The target was the 50S ribosomal protein L18e from Nitrososphaerota, a component of the large ribosomal subunit, and the sequence used may cover only one domain of it. The site lay at its N-terminal end, on a mostly helical surface that combined a hydrophobic patch with many basic side chains.

Target sequence: MVNEHIVRMARDLRRMSVTHKAPIWKRVSEFALKTAISKRVINVNGIEKLTKDGDVVIFPGKVLGTGDITHNISLFCFDISKTAVSKVTNAGGRILDYKTLTNERPTGTGVILLG

Starting design, a minibinder of 94 residues: SLSDAEVGLALREFFVAVAIEALSGGGGPVKAAIENSPPEEQPIMRDAAARFAAYLDLVLSTNLSEDKKMEYIKESIRDEVDVVLAEIREARAQ

Backbone model:
Amino acid sequence: MVNEHIVRMARDLRRMSVTHKAPIWKRVSEFALKTAISKRVINVNGIEKLTKDGDVVIFPGKVLGTGDITHNISLFCFDISKTAVSKVTNAGGRILDYKTLTNERPTGTGVILLG
Amino acid sequence: SLSDAEVGLALREFFVAVAIEALSGGGGPVKAAIENSPPEEQPIMRDAAARFAAYLDLVLSTNLSEDKKMEYIKESIRDEVDVVLAEIREARAQ
């Protein structure tokens, strides 16, 4: 069963890609369209390996809490476990929603899409 | 060469056809409509049709009322017409 939030998010991101001429939001919207068919999963140790301190990061799927993350990131993802939230925030990072992320970085400059 | 208004109307009809084919299980005019487009515009049309069909599937997979689903679908058609028209204009300016 698909949640209405995903439907609204996919539309909003598609529109934001046009408004800001930022293809990254179109790409993230495409991942959201696949949520009912394909589930993407990563653990915090995977994010640790792929990111650096201060990165603004998108993971278009679910983040789970296995492993450690020891540097600061600002993370947007489609779903996240409570354990992963704690580990990211304890390392000094933030968990963002798509509206906050697009308001802070409307053109997507410097945002790393892990896909 | 068609005007922007004429292209917009044709695009609306195109996306309606995509929706009808998706709901009826295929076998409609969408492939022919794409093939009748200028070759440089065909990839744009093909990508847009695939994206809209995926969005339609997403909307239809909710437990929303039929009225609410129709609202999302109609709004998506408007969005896709605007986006594809802009992409076609950009392609023609190249």

All structures here were computed, and each change in binding is a prediction that was never measured.

The starting binder met the target mainly through helices 3 and 4. On helix 3, A54, Y55, L58 and V59 covered the patch formed by target V2, I6, V7 and L33. On helix 4, Y72 hydrogen-bonded to target E4, while E75, D79 and E80 formed salt bridges with the target's R11, R14 and R15. A script chose the substitutions, and each mutant was built from and compared with the incumbent, the best design up to that point.

L58W+E87W gave a large predicted loss. Binder L58 had nestled among target V2, I6, V7 and L33, whereas E87, on helix 4, had no steady partner. The mutant could not be placed on the target with confidence, so its contacts were unknown. Tryptophan may have been too bulky for the leucine's space, although the two substitutions were not separated.

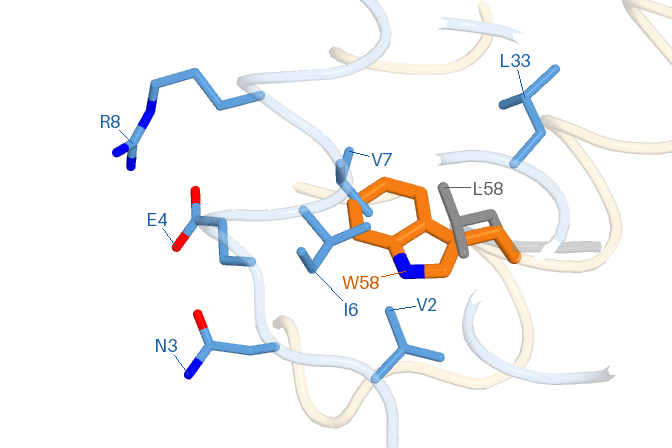
L58W laid onto the earlier pose, with the old side chain gray, the new one orange, and target V2, N3, E4, I6, V7, R8 and L33 blue. The close-ups each come from a single predicted structure, whose polar contacts are dashed; some don't hold up in repeat predictions, and the text doesn't count them.

L58M+D79K came out far behind in the prediction, with no reliable binding position. Methionine kept position 58 hydrophobic, but lysine reversed the charge of binder D79, which had paired with target R11 and R15. Repulsion from those arginines was a plausible cause, though losing the shape of leucine may also have mattered.

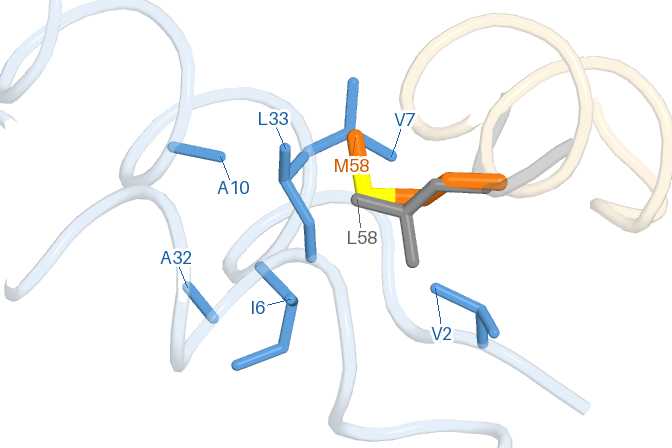
L58M overlaid on the earlier pose, among target V2, I6, V7, A10, A32 and L33.

V83A was predicted to be helpful, and this mutant became the incumbent. The valine on helix 4 had rested against target R14 and V18, which alanine only grazed. Elsewhere, binder Y55 gained contact with target A10. Alanine suits a helix better than β-branched valine does, which may have outweighed the reduced packing.

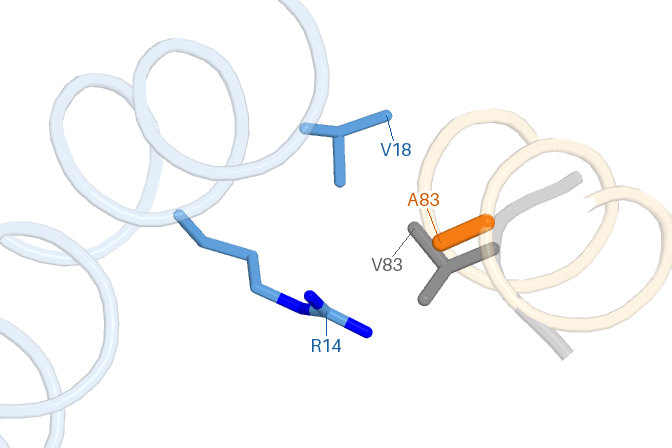
V83A beside target R14 and V18.

For E75Q+A83Q, the predicted effect was strongly negative. Binder E75, on helix 4, had lain against target R11 in a salt bridge, and A83 had only brushed the target. No trustworthy complex emerged for the mutant. A neutral amide cannot replace a charge pair, but the longer polar side chain at 83 could have shared the blame.

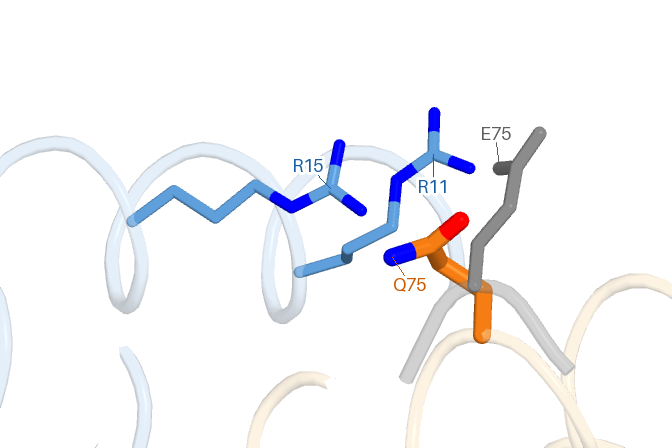
E75Q with target R11 and R15.

A83L was predicted to be harmless but brought no gain, so alanine stayed. Leucine reached target R14, R15 and V18, while binder Y55 lost its contact with target A10. Since a small and a large side chain fared alike, the earlier drawback of valine seemed more a matter of branching than of size.

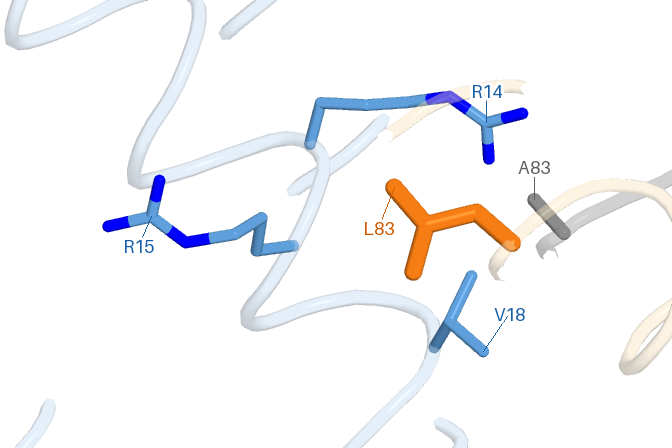
A83L next to target R14, R15 and V18.

Y72A+E80M produced a large predicted loss and left the binder's placement uncertain. Binder Y72 had hydrogen-bonded to target E4 and leaned on E4, V7 and R8, while binder E80 had formed a salt bridge with target R14. The mutant took both a ring and a charge from helix 4, and the cost could not be divided between them.

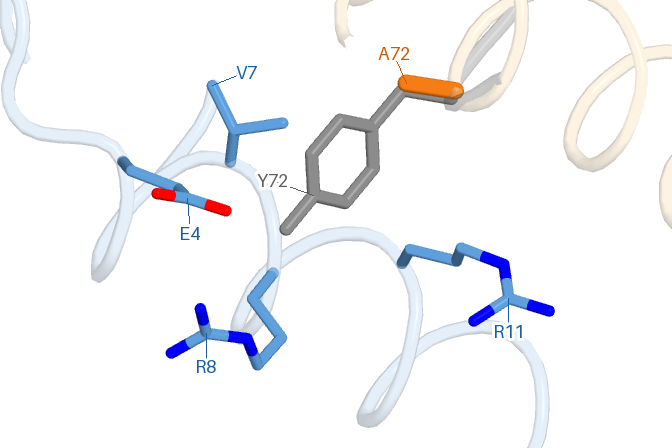
Y72A superimposed on the earlier pose, with target E4, V7, R8 and R11.

R51Y+E87Q came out ahead in the prediction, and both substitutions were carried forward. On helix 3, R51 had touched target R14 while holding its positive charge near both R14 and K26. Tyrosine instead lay against target R14, S29, E30 and L33, with hydrogen bonds to S29 and the backbone of A10. Binder position 87 gave up its faint contact with target R14 and K26, and binder S61 lost a backbone hydrogen bond to target V2. Trading repulsion for a well-fitted ring was the likelier source of the gain, though this pair alone could not establish that.

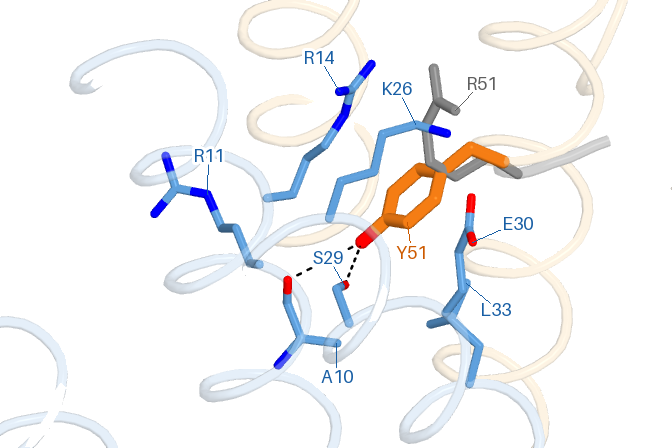
R51Y among target A10, R11, R14, K26, S29, E30 and L33.

Y55R was predicted to be very harmful. Binder Y55 had covered target V7, A10, R11 and L33 and hydrogen-bonded to the backbone of V7. With arginine there, no dependable arrangement of the complex was found. A positive charge was probably ill suited to a largely hydrophobic spot bordered by target R11.

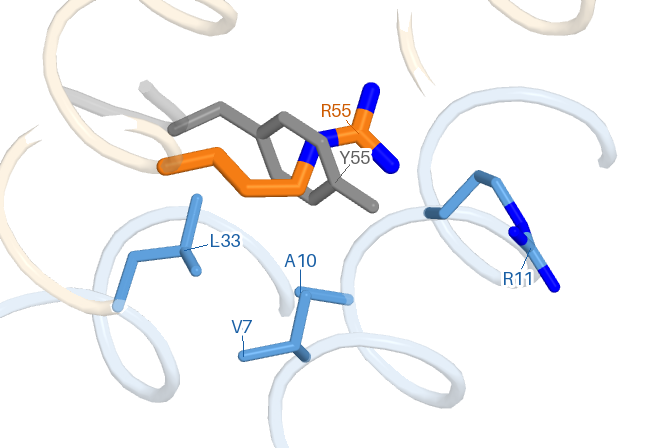
Y55R with target V7, A10, R11 and L33.

A5E left predicted binding about where it was and was not kept. The position lay on helix 1 of the binder, and neither alanine nor glutamate made steady contact with the target. An extra negative charge apparently offered little without a basic partner in reach.

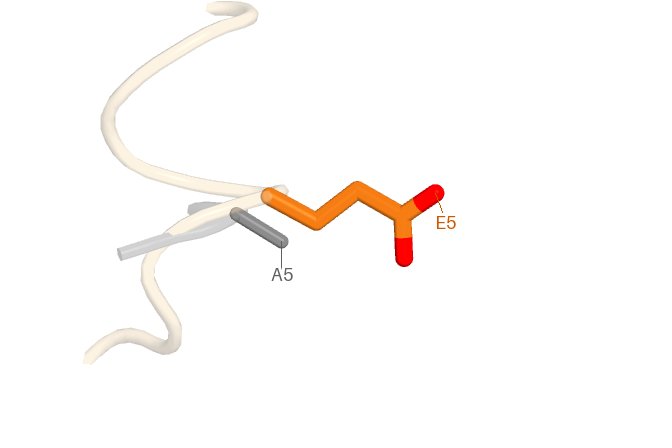
A5E, with no target residue close enough to be drawn.

Y51A+Y72N fell far behind the incumbent in the prediction, and its position on the target was unresolved. It removed the binder ring that met target R14, S29, E30 and L33, along with the one that now hydrogen-bonded to target E4 and R8. The short replacements presumably could not span those gaps, but their separate effects were unknown.

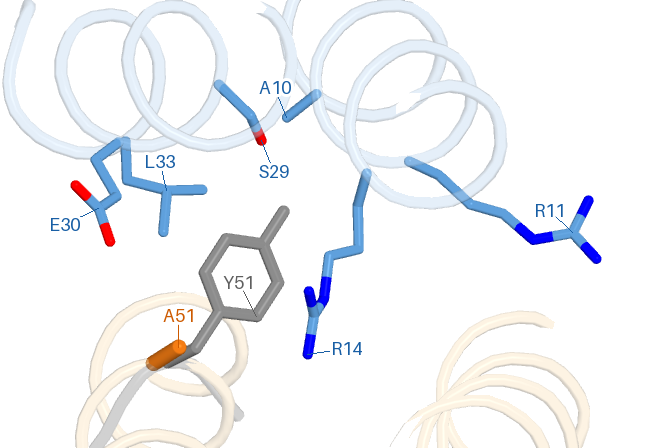
Y51A laid onto the earlier pose, near target A10, R11, R14, S29, E30 and L33.

The predicted effect of Y55I+N63K was negative. Isoleucine still touched target R11 and L33 but lacked tyrosine's contacts with target V7 and A10, including the backbone hydrogen bond. In the binder loop after helix 3, K63 settled against target M1, where asparagine had only skimmed M1 and V2. Poorer coverage at 55 seemed the more probable cause, though it was not isolated.

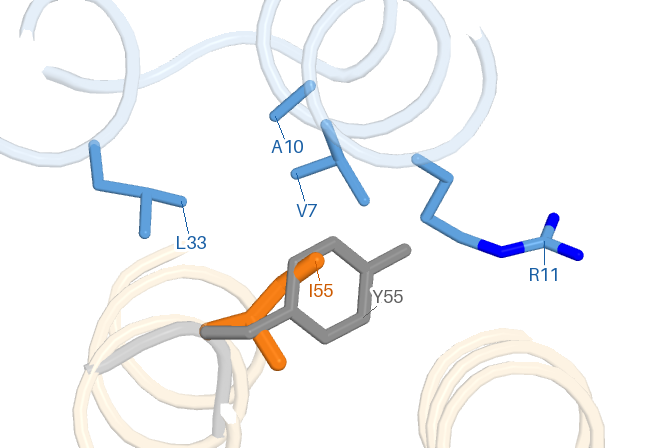
Y55I beside target V7, A10, R11 and L33.

S76A was neutral in the prediction, and the incumbent stood. Although the position lay on helix 4 among interface residues, neither serine nor alanine engaged the target steadily, so the hydroxyl appeared dispensable.

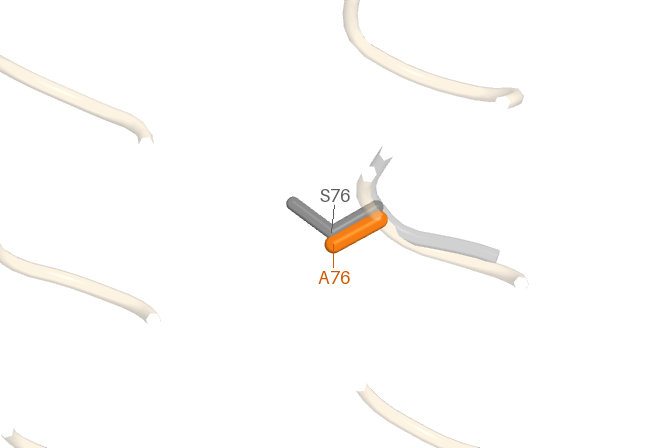
S76A, with no target residue near enough to show.

Q87M brought neither a predicted gain nor a loss and was not adopted. Binder Q87 had no lasting contact, and methionine reached only the fringe of target R14. The position seemed too peripheral for a hydrophobic side chain to bury much surface.

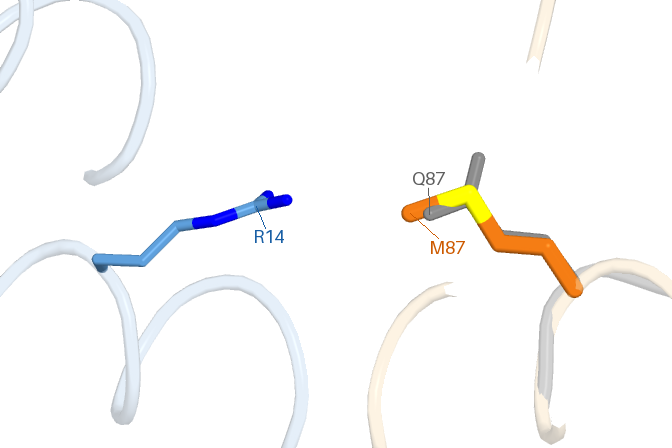
Q87M near target R14.

Y72K led to a large predicted loss. The binder tyrosine had hydrogen-bonded to target E4 and R8 while resting on E4 and V7, and the mutant had no convincing place on the target. Lysine could in principle have paired with target E4, but it lacked the flat ring and may have been repelled by target R8. This single substitution showed that position 72 mattered by itself.

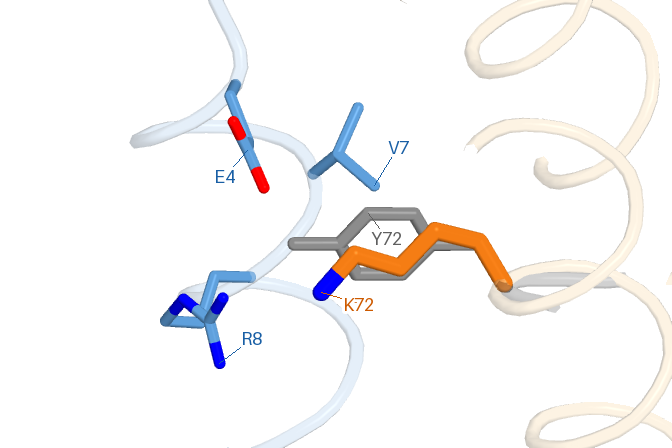
Y72K overlaid on the earlier pose, with target E4, V7 and R8.

Y55V+D79A was predicted to be severely harmful, and no reliable contacts could be assigned. Valine offered much less reach than binder Y55 toward target V7 and A10, while alanine removed the carboxylate that had paired with target R11 and R15. Either change, or both, could have been responsible.

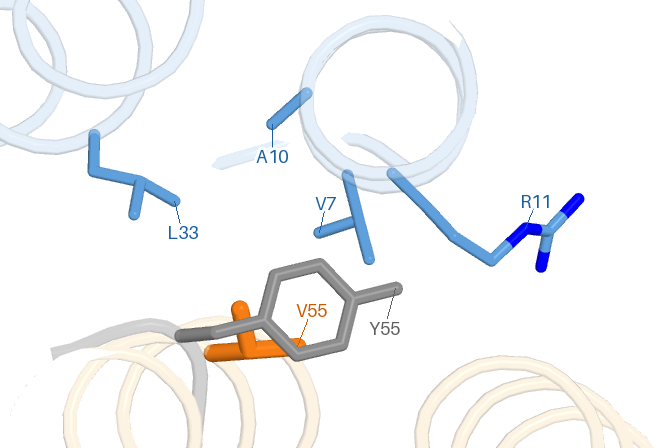
Y55V with target V7, A10, R11 and L33.

Y55L came out far behind in the prediction. Leucine kept contact with target R11 and L33 but lost V7 and A10, and it had no hydroxyl for the backbone hydrogen bond. Binder K68 also lost a salt bridge to target E4. Hydrophobicity alone thus seemed insufficient at 55. Leucine and isoleucine touched the same target residues, so their own contacts did not explain why this loss exceeded that of Y55I+N63K.

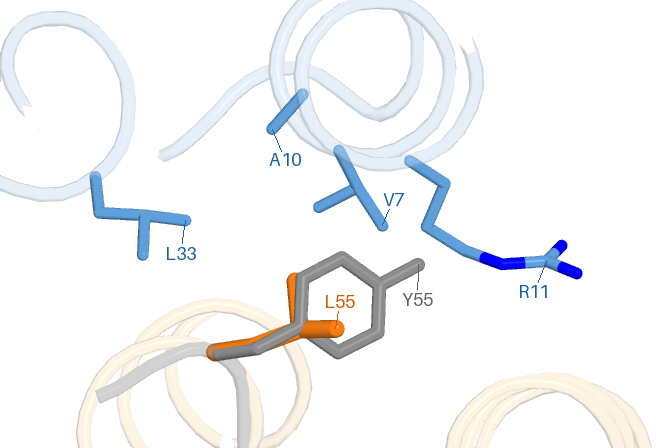
Y55L facing target V7, A10, R11 and L33.

Y51R, a return to the starting residue, gave a predicted loss. Arginine again sat near the like charges of target R14 and K26, without tyrosine's hydrogen bonds or its packing against target S29, E30 and L33. Binder Y55 also lost some contacts, although S61 recovered its backbone bond to target V2. Because binder Q87 stayed in place, this mutant isolated the advantage of tyrosine at 51.

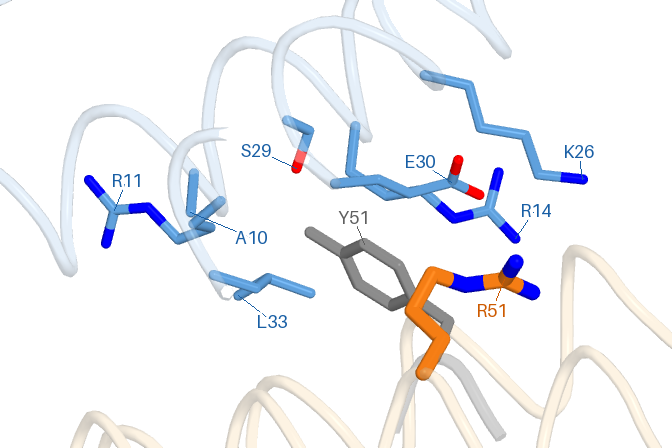
Y51R among target A10, R11, R14, K26, S29, E30 and L33.

Y72E had a strongly negative predicted effect. Glutamate formed a salt bridge with target R11, and binder E75 gained one with target R15, but the tyrosine's contacts with target E4, V7 and R8 disappeared. Binder Y55 and V59 also lost contacts around target V7 and A10. Even on this basic surface, added charge pairs apparently could not make up for the ring.

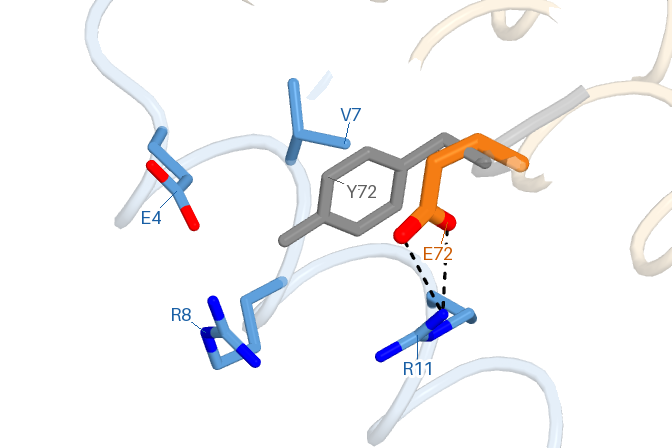
Y72E with target E4, V7, R8 and R11.

L64V came out level with the incumbent in the prediction and was not retained. Both side chains rested on target E4 from the binder loop. Binder S61 gained a backbone bond to target V2, and Y72 and E75 gained contacts with target R8. Meanwhile, binder Y55 lost its hydrogen bond and its contact with target A10, and binder V59 parted from target V7. These shifts may have offset one another, and they suggested that the Y55 hydrogen bond was not the whole value of that residue.

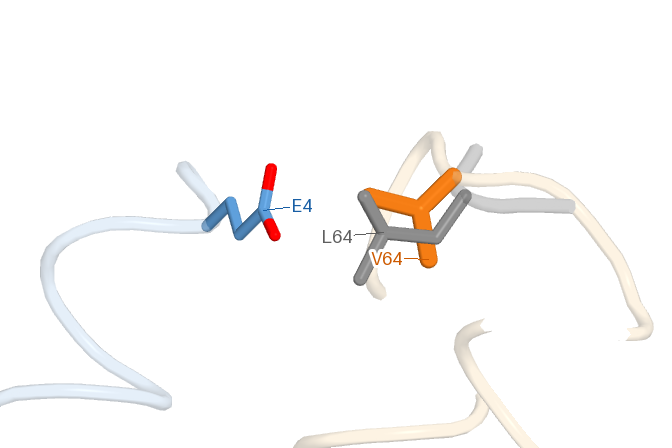
L64V beside target E4.

The best design overall carried R51Y+V83A+E87Q and came out far ahead of the start in the prediction, with a confidently modelled interface.

Final sequence: SLSDAEVGLALREFFVAVAIEALSGGGGPVKAAIENSPPEEQPIMRDAAAYFAAYLDLVLSTNLSEDKKMEYIKESIRDEVDAVLAQIREARAQ

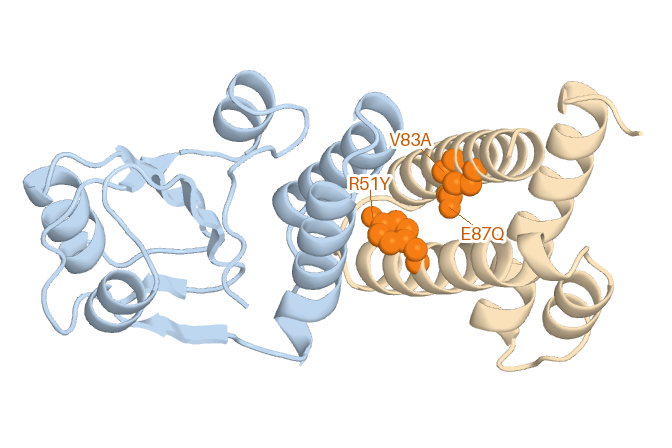
The whole final complex, with the target pale blue, the binder pale orange, and side chains that differ from the start as orange spheres.

For this target, the predictions favored tyrosines at binder positions 51, 55 and 72, each combining broad packing with hydrogen bonding. Y51 lay among target A10, R14, S29 and L33, Y55 covered target V7, A10, R11 and L33, and Y72 met target E4, V7 and R8. Every replacement of these tyrosines came out behind, including single substitutions at each site. The favored design also kept L58 on the hydrophobic patch and the acidic E75, D79 and E80 opposite the target's arginines, although the evidence for those positions came only from double mutants.

At the edge of the interface, the predictions preferred alanine or leucine to valine at binder position 83, and they tolerated the single substitutions tried at 5, 64, 76 and 87. They argued against positive charge at 51, 55 or 72, against an aliphatic side chain at 55, and against giving up the ring at 72 for extra salt bridges.